# Reshaping a minibinder against enoyl-CoA hydratase domain-containing protein 3

The target is mitochondrial enoyl-CoA hydratase domain-containing protein 3 from Rhabditida.

Target sequence: MLKISIRGFSTSTAARTLLDRELYQENSVVRFILNDKKMNTLSLAMIKELFAELKAIDKIEKVRSVVIAHNGKSFSAGHELKELTTESGTDKHNEIFNTCGDMMNFIRNMKVPVIAEVNGTAAAAGLQFVASCDVVVAGKSSRFLVPGQKLGLFCSTPGIALVRAVPKKVAMDMLLTAQPIDSEAALRAGLVSRVVDDDQVKFEALKVAEQIGQFSRSVTSLGKAFFYTQAELGTADAYRYGSRVMVGNLKLKDCQEGISAFIGKRHPEFEHSNDLVEETKKN

Starting binder: KTYSDLSDRDKFALEFLYSLLFLDDPDDFEEFLELMRTDDDFFELVESDDFDIDDFYEYKKNR

In silico complex, binder last:
């Protein structure tokens, strides 16, 4: 991780220049572009800038999804090694890993889906980031690895996200051997949702966002929150909780609009609000 | 400032970082390392604010 060795480049005043933002589909899709002009390390400055932007976007009801893209041949090379030396100190190290973990958890808890647009290398915490997104679109030339063994720094926190996306044997092979996998292997293992030609990755990621945006935001938000929650439960408990979630979904105005539209053979008109149906009292 | 001015730690970090762009191209990586170590103008290019791997291939072509 080179950025600290480039004197003056990684100052806190440069944090706002690390991330570009684009708006699509009538401002319903926000596309963030990791762009530190190098390898897009997840320095503390990059993490703080991105986390602040994600928190701000999560408060905007018009937003339907978020795309995370990158400039250059690296989606992200992982943490900035200059920040991980003894000179930085344990307090800084705790802040880096705690803030990074908090951001990854925040992505899972966001009200809208987050789509990784990967057209290059995702390494270490960069792979953690990809695996923490809801949907991953990758170009054919992309490479995925958790190479911490080469540094004597086992990729334990990337392993948290990795083992939840791919089978344990694939995850352990990658973690222990530091060897990359390609996009075909990543698709086969479940790390990546879609693989396309490198020049089609942006278009395909925005197509995913368009497909999501056709549906109710309130239903999507409820479904995403429960999906990740139940995945950590035993099956019996997941169904007990899931039954209540299904009944709660039926109380959303958008759900009843969807049912009404289907019965009436028309297209639904979703409001995208969290408004509940009024209970009808019968005599 | 040249590559040889870097500490051993900084050399390792730099070489590790750029190895991530040559995962399929080990001969190109060895060429990249040789230029970085021996060509002060190339090292200055690598250290520039917006160096991209395509700049390496362009530099090679113009040598």
């Amino acid at each position: 991780m080179l950025k600290i060795s480039i004197r003056g480049f990684s100052t806190s005043t440069a944090a706002r220049t690390l991330l570009d933002r684009e708006l699509y589909q009538e401002n319903s899709v926000v596309r963030f572009i990791l762009n530190d002009k190098k390898m897009n390390t997840l320095s503390l400055a990059m993490i703080k800038e991105l986390f602040a932007e994600l928190k701000a976007i999560d408060k905007i009801e018009k937003v339907r999804s978020v795309v995370i893209a990158h400039n250059g041949k690296s989606f992200s090379a992982g943490h900035e090694l200059k920040e991980l030396t003894t000179e930085s100190g344990t307090d800084k190290h705790n802040e880096i890993f705690n803030t990074c973990g908090d951001m990854m958890n925040f992505i899972r808890n966001m009200k809208v889906p987050v789509i990784a647009e990967v057209n290059g290398t995702a390494a270490a915490a960069g792979l953690q980031f990809v695996a923490s997104c809801d949907v991953v679109v990758a170009g054919k030339s992309s490479r995925f690895l958790v190479p911490g063994q080469k540094l004597g720094l086992f990729c334990s926190t990337p392993g948290i996200a990795l083992v939840r996306a791919v089978p344990k044997k694939v995850a352990m092979d990658m973690l222990l051997t530091a060897q990359p996998i390609d996009s075909e292997a990543a698709l086969r293992a479940g790390l990546v949702s879609r693989v396309v030609d490198d020049d089609q990755v942006k278009f395909e990621a925005l197509k995913v966002a368009e497909q999501i945006g056709q549906f109710s935001r309130s239903v999507t938000s409820l479904g995403k929150a429960f999906f990740y929650t139940q995945a950590e439960l035993g099956t019996a408990d997941a169904y007990r909780y899931g039954s209540r979630v299904m009944v709660g979904n039926l109380k959303l105005k958008d759900c009843q609009e969807g049912i009404s539209a289907f019965i009436g053979k028309r297209h639904p008109e979703f409001e995208h609000s969290n408004d509940l149906v009024e209970e009808t009292k019968k005599n | 400032k040249t590559y040889s001015d870097l500490s051993d730690r900084d050399k390792f970090a730099l070489e590790f970082l750029y190895s991530l762009l040559f995962l399929d191209d080990p001969d190109d990586f060895e060429e990249f390392l040789e230029l970085m170590r021996t060509d002060d103008d190339f090292f200055e290019l690598v250290e520039s604010d917006d160096f991209d791997i395509d700049d390496f291939y362009e530099y090679k072509k113009n040598r």

Every structure and every effect on binding described here is a computational prediction, not a measurement.

## Step 1: D24W

D24W is predicted to impair binding severely. Binder D24, in the loop after helix 1, forms a salt bridge with target R143, and with tryptophan there the binder can no longer be placed reliably. A bulky, neutral ring is probably a poor substitute for a carboxylate facing arginine.

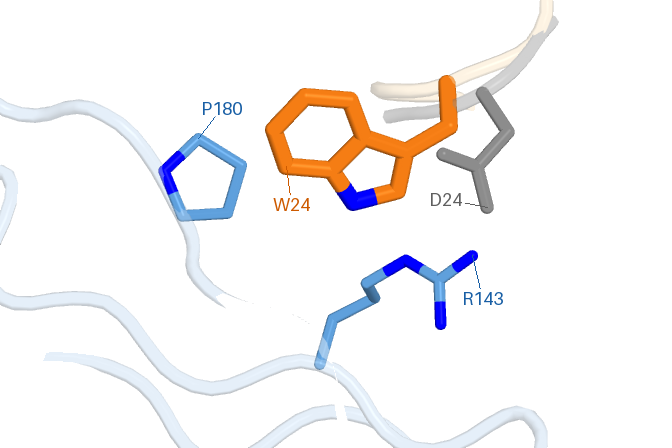
D24W laid onto the earlier pose, with the old side chain gray, the new one orange, and target R143 and P180 blue. These views use one predicted model apiece and draw its polar contacts as dashes; the text goes by what most predictions agree on, which may be fewer bonds.

## Step 2: F51Q

The modelled interaction gets weaker with F51Q. Binder F51, a loop residue, only grazes target K37 and K38, yet glutamine leaves the docking uncertain. Such slight contacts hardly explain the loss; perhaps the ring supports the binder's own fold.

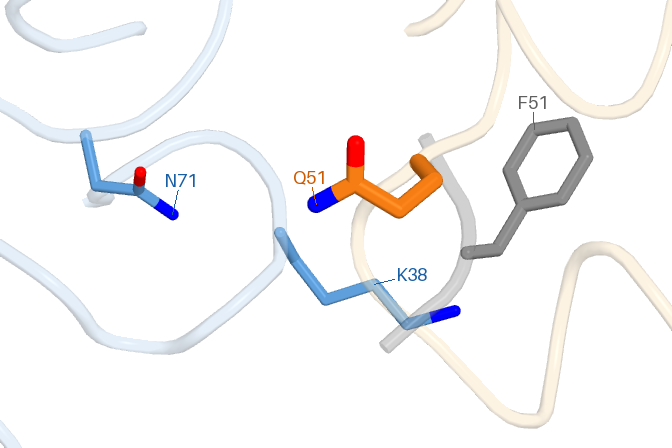
F51Q superimposed on the earlier pose, near target K38 and N71.

## Step 3: I53D

I53D is predicted to improve binding and is carried forward. In binder helix 4, isoleucine merely rests against target K73, whereas aspartate forms a salt bridge with it, plausibly a better use of a charged neighbor. Binder Y18 also gains contact with target M39, and binder D49 with target K37, while a backbone hydrogen bond to target K38 passes from binder V46 to E47.

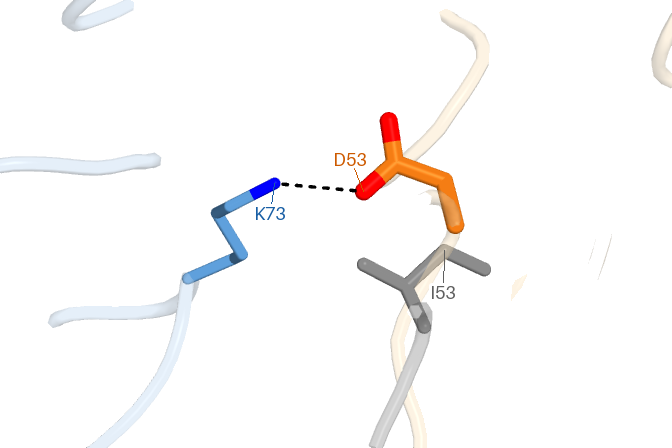
I53D beside target K73.

## Step 4: R9S

R9S is computed to be strongly unfavorable. In the best design so far, R9 in helix 1 lies against target T85; with serine, no dependable binding mode emerges. That modest contact does not account for so large an effect.

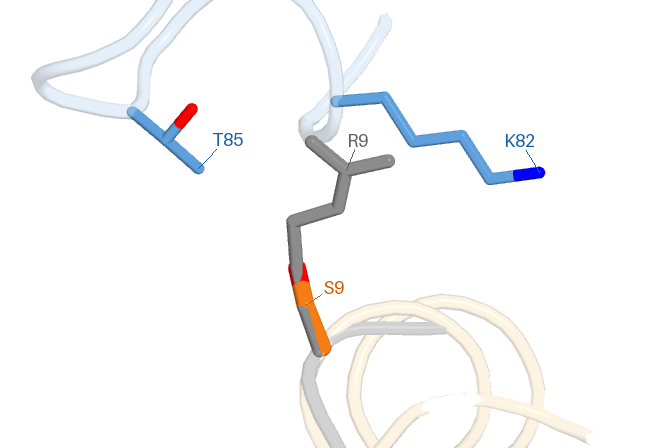
R9S laid onto the earlier pose, with target K82 and T85.

## Step 5: L23G

The L23G variant is expected to be a much weaker binder. From the loop after helix 1, binder L23 nestles against target R143, L145 and P180, while the glycine variant has no well-defined placement. Removing the side chain likely sacrifices nonpolar packing and loosens the loop.

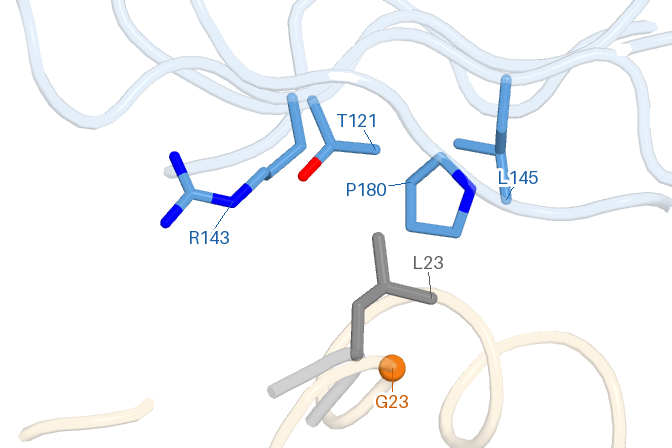
L23G overlaid on the earlier pose, among target T121, R143, L145 and P180.

## Step 6: L20V

L20V is predicted to be very harmful. Binder L20, in helix 1, fits among target M39, A77, A123 and L145 and makes a backbone hydrogen bond to target T121. With valine, the docking becomes unreliable. Hydrophobicity alone seems insufficient: valine is shorter, branches closer to the backbone and is less suited to a helix.

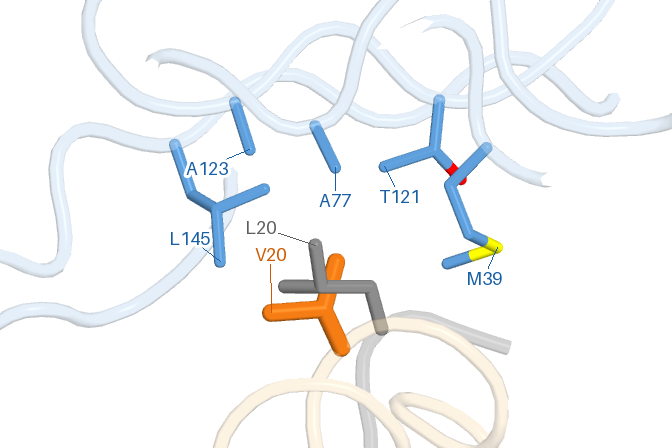
L20V among target M39, A77, T121, A123 and L145.

## Step 7: L17E

With L17E the modelled interaction gets stronger, and this replacement joins I53D in the best design so far. The leucine in binder helix 1 touches target M39, while the glutamate sits close to target E80. Like charges would ordinarily repel, so the contacts leave this gain unexplained.

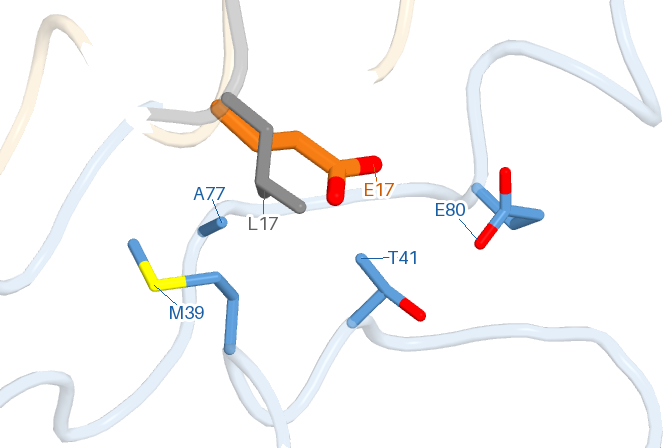
L17E with target M39, T41, A77 and E80.

## Step 8: L21K

L21K is predicted to impair binding greatly. Binder L21, in helix 1, leans on target M39 and K73, and the lysine variant finds no convincing orientation. It probably suffers both from poorer nonpolar packing and from bringing a positive charge up to a target lysine.

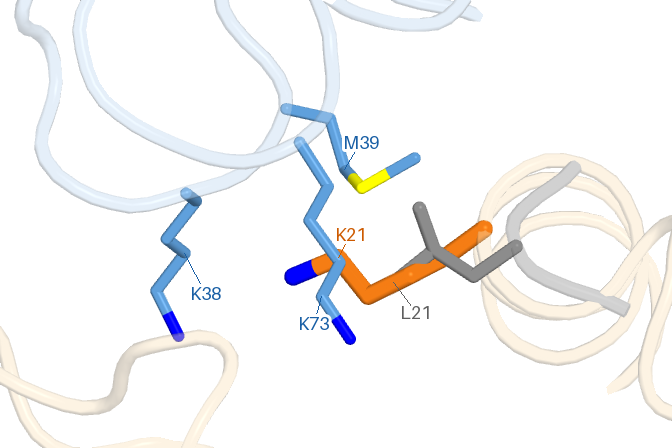
L21K near target K38, M39 and K73.

## Step 9: D49W

The modelled interaction becomes much weaker with D49W. Tryptophan in this binder loop still contacts target K37, as aspartate does, but the binder shifts and its L20 loses touch with target L145. The large ring may be accommodated only at the expense of packing elsewhere, and it also removes a negative charge from a lysine-rich neighborhood.

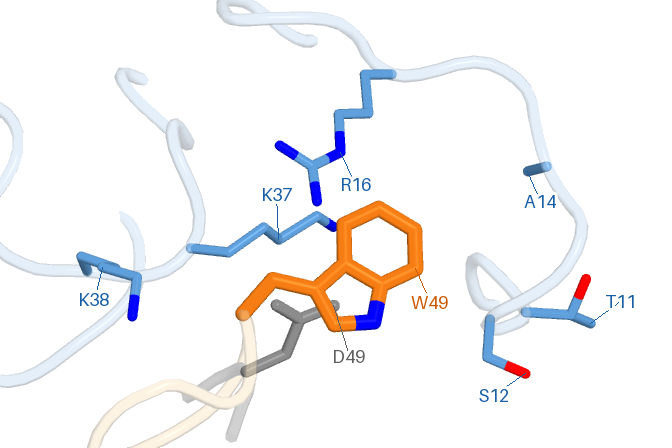
D49W with target K37 and K38, along with T11, S12, A14 and R16.

## Step 10: D24Q

D24Q is computed to be highly unfavorable. The binder gives up its salt bridge to target R143, and its placement becomes doubtful. Since polar glutamine fares badly, as tryptophan does, the negative charge is probably what matters, although aspartate's short reach could also count.

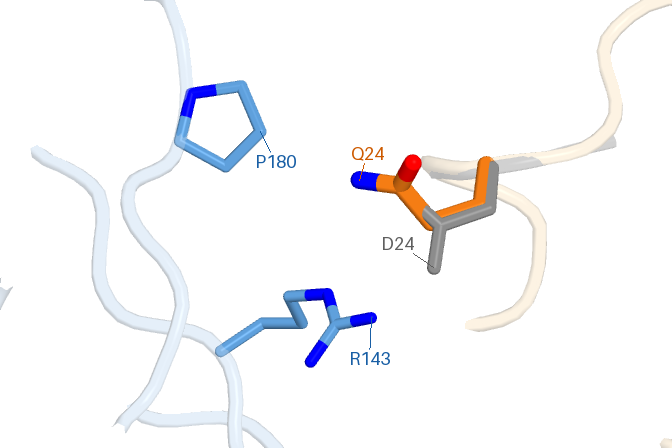
D24Q beside target R143 and P180.

## Step 11: R9D

R9D is predicted to be harmless but brings no clear gain, and it is not kept. In the best design so far, R9 contacts target K82 and T85 and forms a salt bridge with target E87. Aspartate only brushes T85, while binder D10 gains a salt bridge to target K82, which may compensate. Arginine thus appears dispensable, and the serine result remains puzzling.

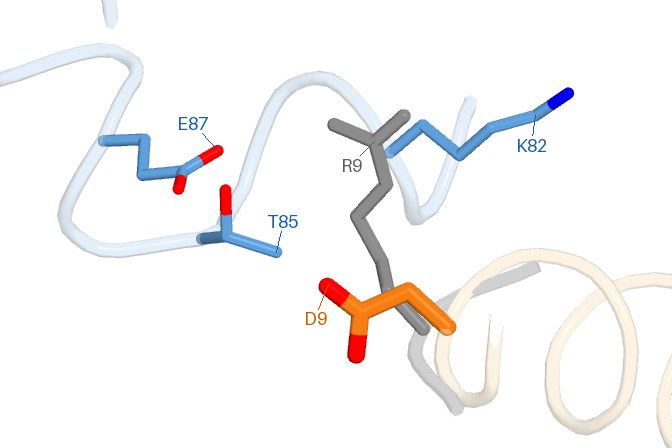
R9D with target K82, T85 and E87.

## Step 12: L20G and D52E

Together, L20G and D52E are expected to give a far weaker binder. Glycine removes the side chain that sits among target M39, A77, A123 and L145, while glutamate lengthens a binder loop residue lying against target K73. The resulting complex is poorly defined. Given L20V, the missing leucine is the likelier cause, but the two effects cannot be separated.

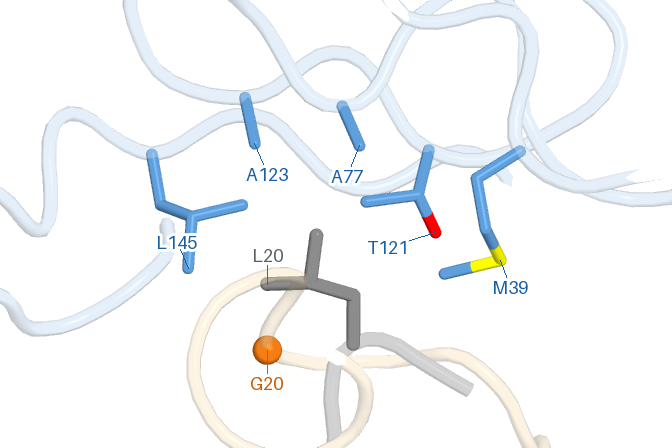
L20G among target M39, A77, T121, A123 and L145.

## Step 13: D10M

D10M is predicted to be harmful. Either side chain in binder helix 1 touches target K82, and the variant even adds a contact from binder A13 to target L81 and a backbone hydrogen bond from binder V46 to target K38. Losing a negative charge near the lysine may outweigh those additions.

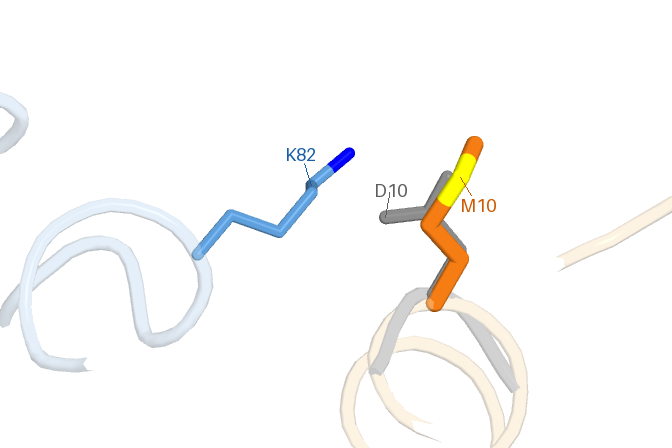
D10M next to target K82.

## Step 14: L21Q

L21Q makes the modelled interaction much weaker. Glutamine keeps the contact with target M39 but not K73, and neighboring binder L20 loses its hydrogen bond to target T121 and its contact with L145. New links from binder D10, E17 and V46 to target K82, M39 and K38, respectively, do not make up for this. Taken with L21K, the result suggests that a nonpolar residue here helps seat helix 1.

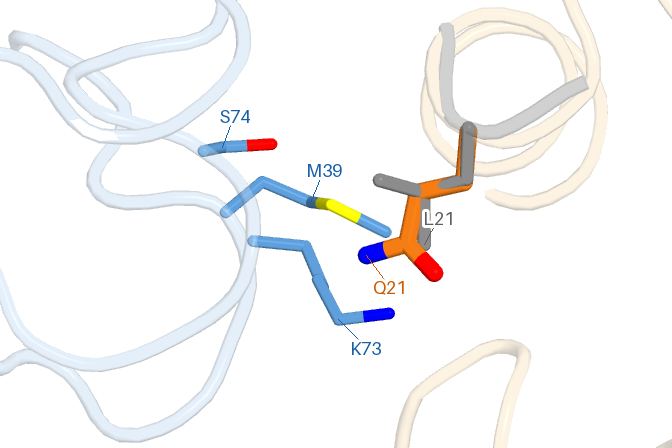
L21Q with target M39, K73 and S74.

## Step 15: F12Q and D50T

The combination of F12Q and D50T is computed to be very unfavorable. In binder helix 1, F12 rests on target L151, whereas glutamine finds no lasting partner. Binder loop residue D50 hydrogen-bonds to target N71 and, backbone to backbone, to target K37; threonine scarcely reaches K37. Binder D49 and D52 also lose their respective contacts with target K37 and K73. Lost aromatic packing, a disturbed loop or both could be responsible.

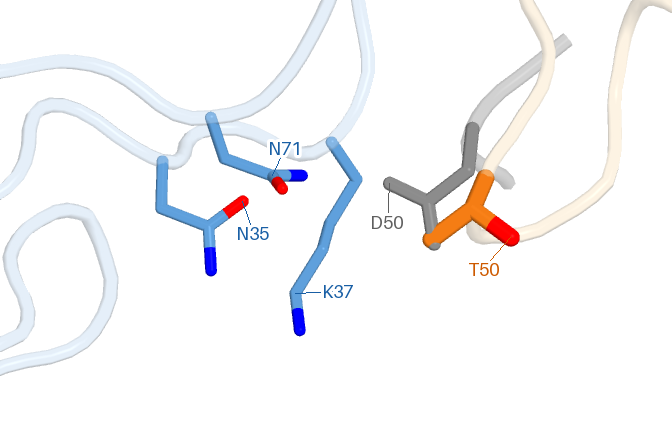
D50T near target N35, K37 and N71.

## Step 16: R9I and F16Y

R9I and F16Y together are predicted to be helpful, and both of these helix 1 replacements are kept. Isoleucine preserves the contacts with target K82 and T85 without the salt bridge to E87. Tyrosine retains phenylalanine's contact with target L81, gives up those with P147, K150 and L151, and hydrogen-bonds to the backbone of target A77. Binder F12 now also reaches target L81, and binder E17 reaches target M39. Anchoring the ring through its hydroxyl is an attractive explanation, but neither replacement is tested alone.

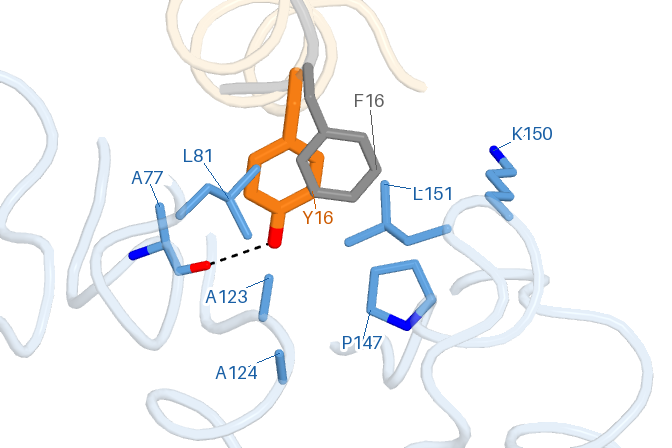
F16Y among target A77, L81, A123, A124, P147, K150 and L151.

## The final design: R9I, F16Y, L17E and I53D

The best design overall carries these four replacements and is expected to be a much stronger binder than the starting one, with a confidently modelled interface.

Final binder: KTYSDLSDIDKFALEYEYSLLFLDDPDDFEEFLELMRTDDDFFELVESDDFDDDDFYEYKKNR

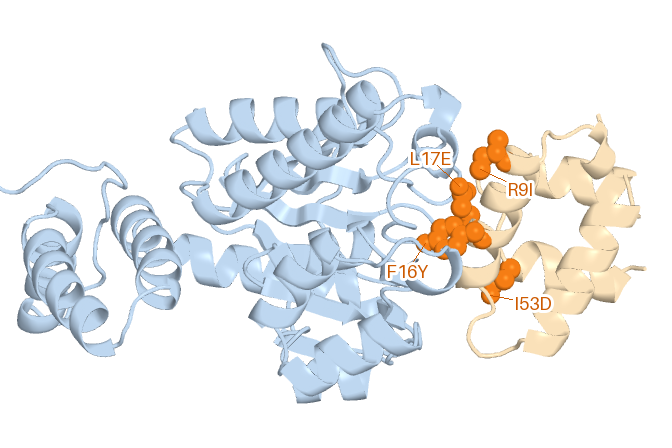
The whole final complex, with the target pale blue, the binder pale orange and the side chains changed by R9I, F16Y, L17E and I53D as orange spheres.

## What this target wants from a binder

The predictions favor a nonpolar center built from leucines. Binder L20 fits among target M39, A77, A123 and L145, flanked by binder L21 against target M39 and K73, and binder L23 against target R143, L145 and P180. Along helix 1, the best design also places aromatic F12 on target L81 and L151, and Y16 within hydrogen-bonding reach of target A77, though the evidence for both comes from paired replacements.

Around that center, the predictions favor acidic side chains facing the target's basic ones: binder D24 at target R143, binder D53 and D54 at target K73, and binder D10 near target K82. The binder stretch from E47 to D52 adds packing and hydrogen bonds along target K37, K38, N71 and K73. Binder position 9 accepts arginine, aspartate or, alongside Y16, isoleucine, but not serine, and position 17 prefers glutamate to leucine; the contacts explain neither pattern.

The changes to avoid, by these predictions, are shrinking binder L20 or L23, making L21 polar, removing the charge of D24 or D10, putting a bulky ring at position 49, and trading F51 for a polar residue just because it makes little contact with the target.